# Shaping a minibinder against HisH

The target was the bacterial imidazole glycerol phosphate synthase subunit HisH: MAEPRPVLLLDYGVGNLASVQRALEHAGARVTVSADVDDRSPILLPGVGAFGAAVDKLGARFGELQQVARAGRPLLGICLGMQLLFDQSHEHGVHRGLGLVPGTVEALPKDVVVPHMGWAATSGGDVVYFCHSFGVRPGPHTTSTVEHGGRWTAAVRKDSVAGFQFHPEKSGATGLSLLRGWVAGLPT

The starting design was a 64-residue minibinder: MKKIDWKKQFEEIKKKSKEDDWTKQDLIDFKNDIIEMKKYEDIVDEEEFQEYLILFKKFIKVKN

A model of the two together, with the target as the first chain:
Amino acid sequence: MAEPRPVLLLDYGVGNLASVQRALEHAGARVTVSADVDDRSPILLPGVGAFGAAVDKLGARFGELQQVARAGRPLLGICLGMQLLFDQSHEHGVHRGLGLVPGTVEALPKDVVVPHMGWAATSGGDVVYFCHSFGVRPGPHTTSTVEHGGRWTAAVRKDSVAGFQFHPEKSGATGLSLLRGWVAGLPT
Amino acid sequence: MKKIDWKKQFEEIKKKSKEDDWTKQDLIDFKNDIIEMKKYEDIVDEEEFQEYLILFKKFIKVKN
């Protein structure tokens, strides 16, 4: 049996990490939950809640994440963690993001139910769980989209950086398969 | 502006939990994540949300 792949699940004080940790472990990761960015582990950046508050809570780790990701460290952002990967967010003001993927986080349109909450099919046919009030329009690094008052980024990949707007840890076997794909693709 | 229908949300969660064989712990974590996310939404009928939580907690208790 292959050894589990090390993954740092970054705990910067947002969200409940238990289900993400369990899903990563089922996907073949050896998970370390830590507030500190280490010198080599692939990183899962989780998050729920307000973009600006998450930036504040990241603190010094904001610059550390930029530095290690630009050096090729694998980084997967989930939900708010995906949104943090982009240039900026317009959620309650204007907040600078990590700038790892070009794009802007913006409000979902007011003529649909907001937040976008529930199971929806991505452009690739995966049915996954969404729970978000802001999104990113498709761009050059978007790998799948979802329809909810137009087209929105569901997944993104640029170099070693990836993101899911949906919650794979809440998406059953489909979500686990997507996490397994990410874990299996990590450098040995 | 359309608002979340918590009764519909609960029925969808029940359906998915059965289809995907969720554990009791999966349901507990899902409930807690919904409670956390609700803190960031202005547009909730509080009475309807509390009724939803009662139903959700009862569903968790009988899950086994």

The site centred on the target's strand residues M117, W119 and Y129. The binder laid its first helix against M117 and W119, while its second helix contributed nonpolar contacts and formed salt bridges with the target's R22 and K170.

All structures and binding effects here came from computer predictions, with nothing measured. Each variant was compared with the baseline, the best design up to that point.

## K3R + I4K

K3R + I4K was predicted to be severely damaging. In the binder's opening loop, K3 had only grazed target V113, whereas I4 had rested on target P115 and M117. No reliable pose emerged. Placing a charge on that nonpolar patch was a plausible cause.

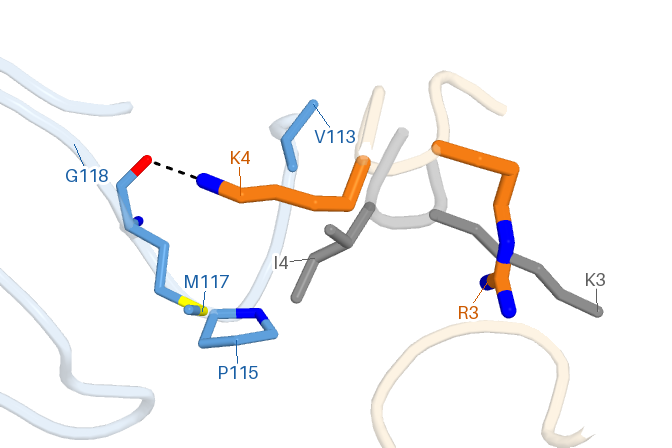
I4K and K3R near target V113, P115 and M117, with old side chains gray, new ones orange and target residues blue. Here and below, any dashes link polar atoms that lie close in one sampled model; the text follows the consensus of the predictions, so the two can differ.

## K2L + E12R

The calculation strongly disfavored K2L + E12R. Binder loop residue K2 had touched target V113, and E12, in the first helix, had lain against target W119. The variant could not be placed with confidence, leaving the cause open.

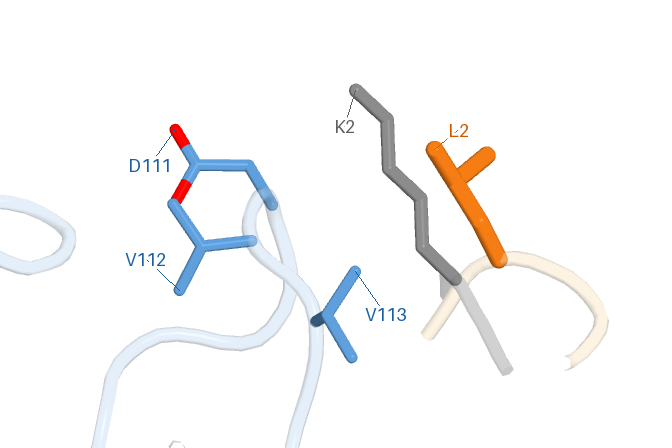
K2L near target D111, V112 and V113, with the variant laid onto the baseline pose.

## D20Q + D29V

D20Q + D29V was also predicted to be highly damaging. D20, in the first helix, had contacted target G172, while D29, in the second, had touched target S19 and paired with R22. No trustworthy pose resulted, but valine cannot form that salt bridge, which may have mattered.

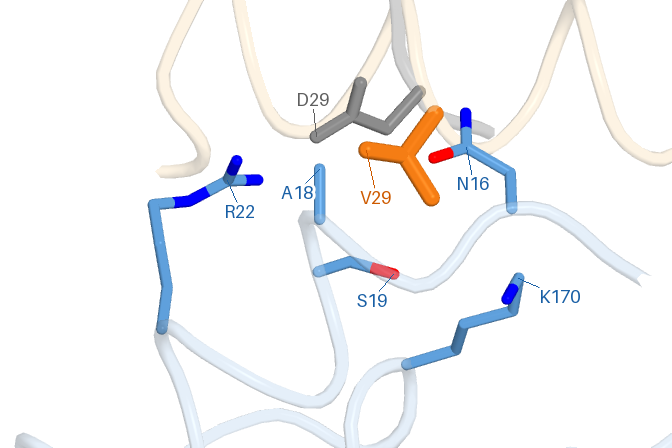
D29V near target S19, R22 and K170, with the variant overlaid on the baseline pose.

## Q9I + D33Y

Q9I + D33Y was heavily disfavored by the calculation. In the first helix, I9 still touched target M117 but lacked glutamine's hydrogen bond to its backbone. In the second, Y33 gave up the salt bridge to target K170, reached V48 and C131, and hydrogen-bonded to H167. Binder W22, D29 and I34 lost contacts, suggesting that local gains came at the expense of the wider fit.

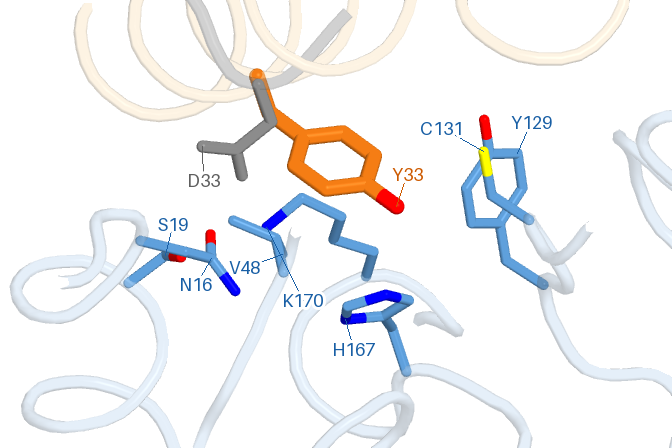
D33Y among target V48, C131, H167 and K170.

## E12F + I34L

E12F + I34L was predicted to be damaging. F12 lay on target W119 as glutamate had, but L34, in the second helix, only skimmed target M117, where isoleucine had packed. Binder Q9 also stopped packing there, so a looser fit around M117 was one possible explanation.

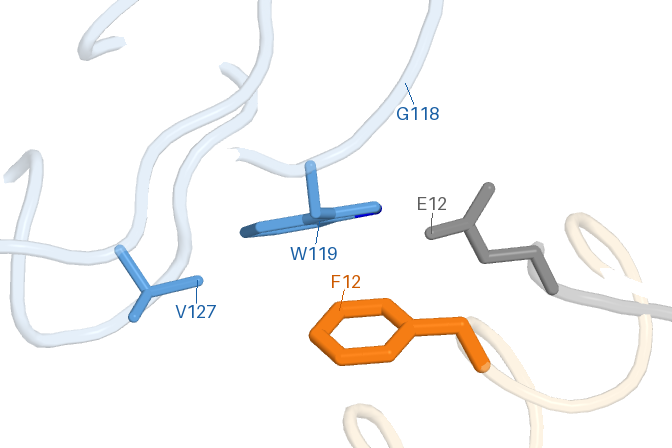
E12F beside target G118, W119 and V127.

## M1L + D33P

For M1L + D33P, the prediction was severely damaging. The binder's M1 had scarcely reached target K110, while D33 had paired with target K170. There was no dependable pose to inspect, although proline, lacking a backbone amide hydrogen, could have disrupted the second helix.

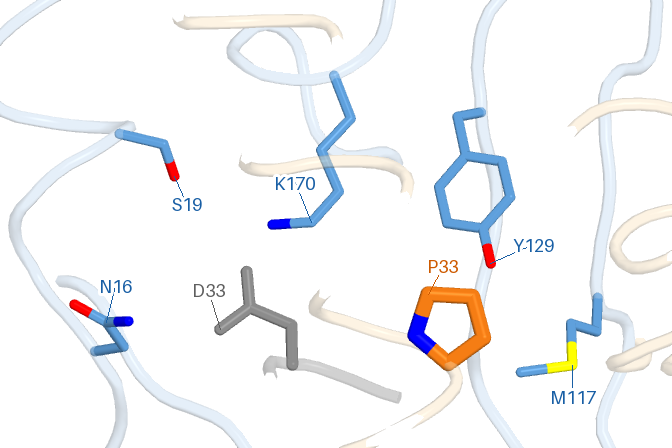
D33P near target Y129 and K170, with the variant placed on the baseline pose.

## F30H + D33E

F30H + D33E was predicted to be tolerated, with no clear gain, and was not kept. In the second helix, F30 had contacted target W119, Y129 and K170; H30 instead touched M117 and hydrogen-bonded to Y129. E33 left target K170 for C131. The pose shifted, and new contacts, including a hydrogen bond from binder D20 to target W119, may have offset the losses.

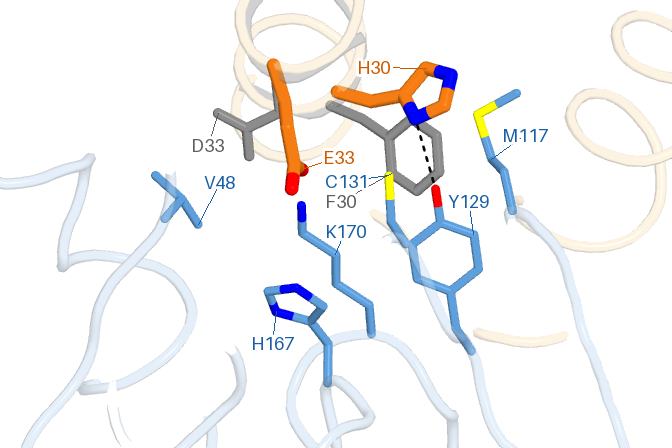
D33E and F30H near target M117, Y129, C131 and K170, with the old binder laid onto the new pose.

## M37H + E41M

The calculation favored M37H + E41M, which became the baseline. In the second helix, M37 had touched target P115, M117 and C131, whereas H37 contacted V48 and C131. In the following loop, M41 gave up glutamate's hydrogen bond to target S133, kept P115 and added M117. A nonpolar side chain probably suited that patch better, though neither mutation was tested alone.

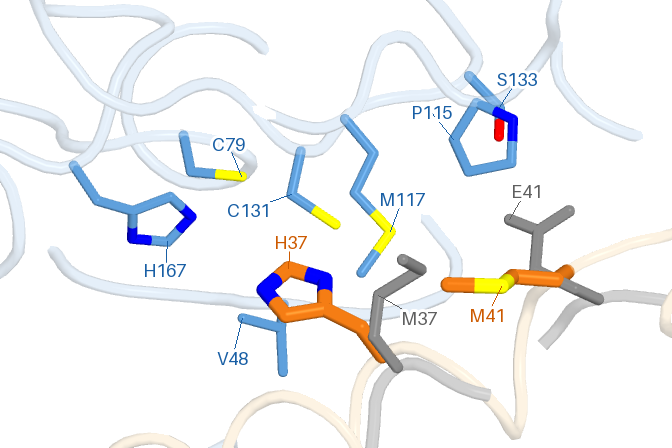
M37H and E41M among target V48, P115, M117, C131 and S133.

## E12L + D26E

E12L + D26E came out as neutral in the calculation, so the baseline stood. L12 preserved the contact with target W119. In the second helix, E26 lost aspartate's salt bridge to target R22, while binder K2 gained a backbone hydrogen bond to target V114, perhaps in compensation.

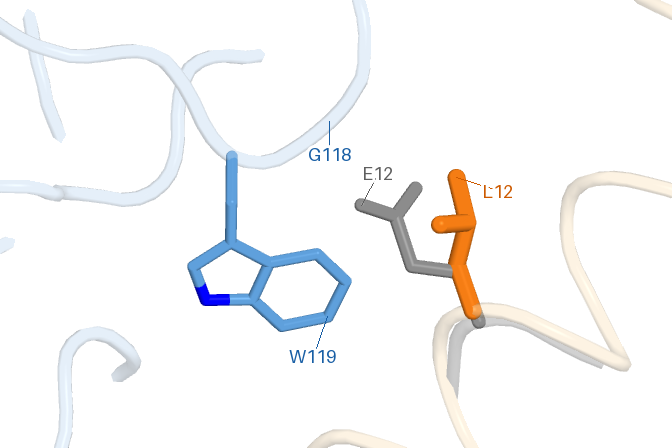
E12L beside target G118 and W119.

## K16R + D29S

K16R + D29S was predicted to be very damaging. In the first helix, R16 stayed on target W119, as lysine had. S29 exchanged the salt bridge with target R22 for contact with N16 and a hydrogen bond to K170, and packing changed along the second helix. As with D29V, losing the charge pair was a plausible cause.

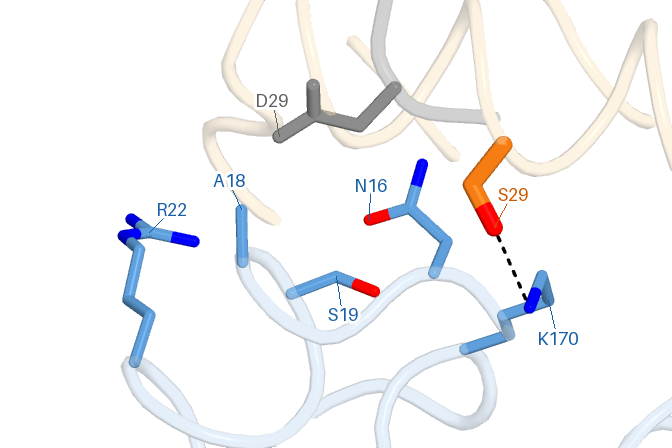
D29S near target N16, R22 and K170.

## D20Y + Y40F

D20Y + Y40F was predicted to be advantageous, and both mutations were carried forward. Where D20 had touched only target G172, Y20 also lay against W119 and S171 and hydrogen-bonded to W119. In the second helix, F40 kept target G49 but lost A50. The contacts suggested a benefit from tyrosine's broad ring and polar tip, although the two effects were not separated.

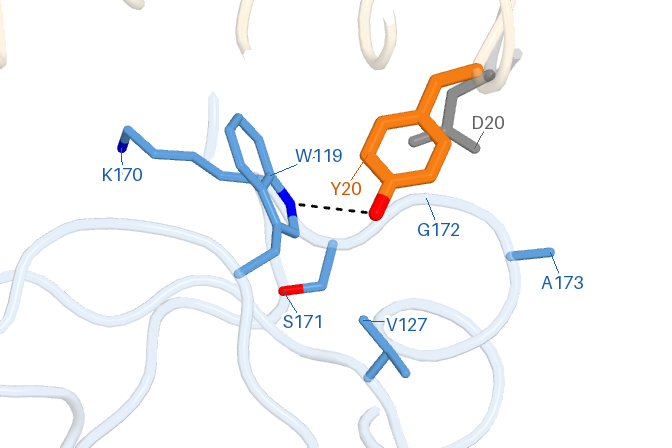
D20Y beside target W119, S171 and G172.

## K16H + F30H

The calculation disfavored K16H + F30H. H16 remained on target W119, but H30 lost that contact while gaining a hydrogen bond to target K170. Binder Y20 also lost its hydrogen bond to W119, and D29 its salt bridge to target R22. These losses apparently outweighed the new contacts.

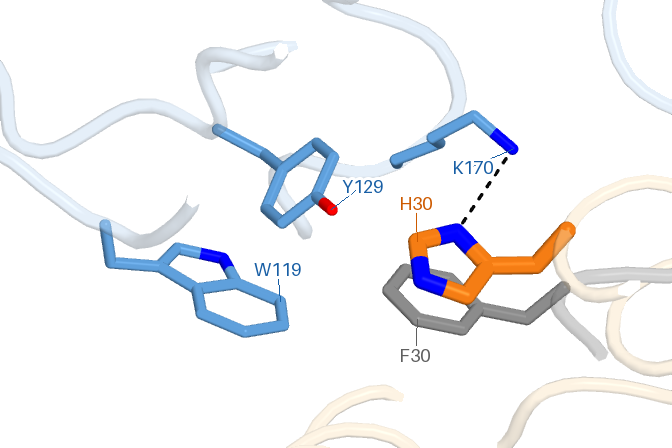
F30H among target W119, Y129 and K170.

## K2R + H37I

K2R + H37I was predicted to be tolerated but left the baseline unchanged. R2 retained target V113 without V112, and I37 retained target C131 without V48. Binder M41 also slipped off target M117, so these particular contacts seemed dispensable.

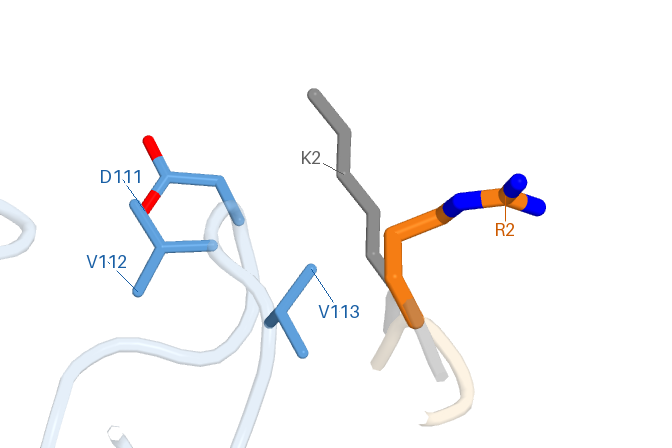
K2R beside target D111, V112 and V113.

## Y20R + D33E

Y20R + D33E was strongly disfavored by the calculation. R20 merely brushed target W119, losing tyrosine's packing and hydrogen bond, and binder I4 and I13 lost contact with target M117 and W119, respectively. E33 kept the salt bridge to target K170, making position 20 the likelier source of trouble.

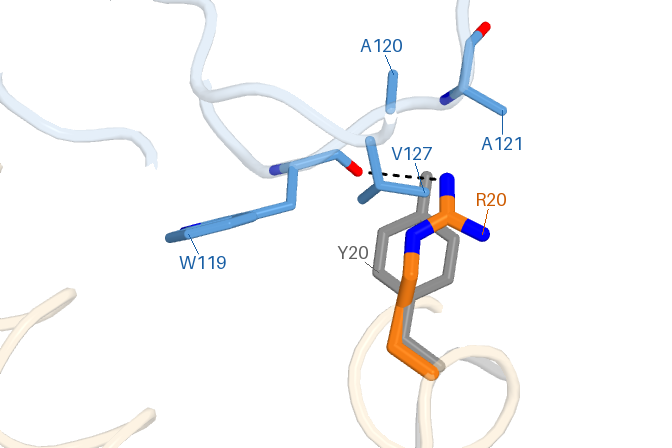
Y20R near target W119, A120, A121 and V127, with the old binder laid onto the new pose.

## M1F + Y20H

M1F + Y20H was predicted to be damaging. The baseline's M1 had rested on target K110, which F1 hardly reached. H20 kept target G172 but lost W119 and S171, suggesting that the smaller ring could not stand in for tyrosine.

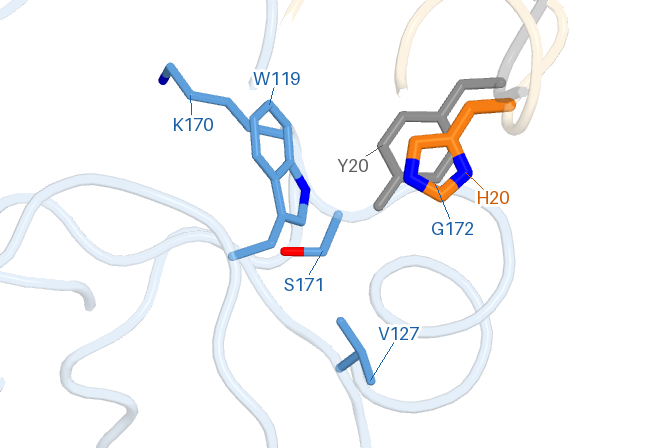
Y20H near target W119, S171 and G172.

## What the predictions favored

The best design carried D20Y + M37H + Y40F + E41M and was strongly favored over the start by the calculation: MKKIDWKKQFEEIKKKSKEYDWTKQDLIDFKNDIIEHKKFMDIVDEEEFQEYLILFKKFIKVKN

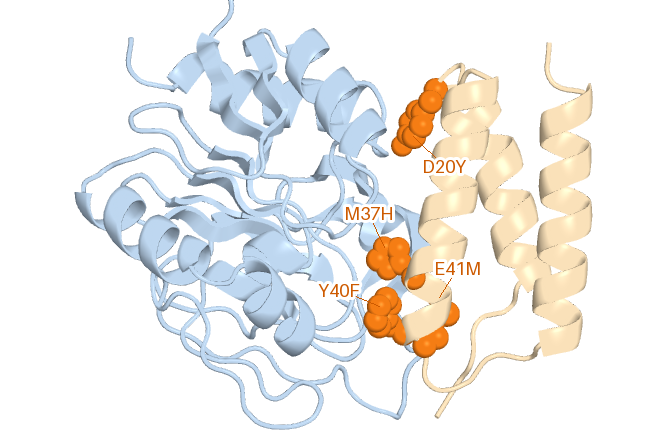
The final complex, with the target pale blue, the binder pale orange and side chains differing from the start as orange spheres.

Because mutations came in pairs, preferences at single positions remained inferences. The predictions favored nonpolar cover over the target's P115 and M117 patch, supplied by binder I4, W6, I34 and M41, with Q9 hydrogen-bonding to the M117 backbone. Around target W119, they favored tyrosine at binder position 20, alongside I13, W22 and F30. They also favored aspartate at 29, facing target R22.

The salt bridges from binder D26 and D33 appeared more negotiable, and positions 2, 12 and 37 accepted some substitutions. The changes to avoid, by these predictions, were a charge at 4, loss of the acid at 29, proline or tyrosine at 33, and arginine or histidine in place of Y20.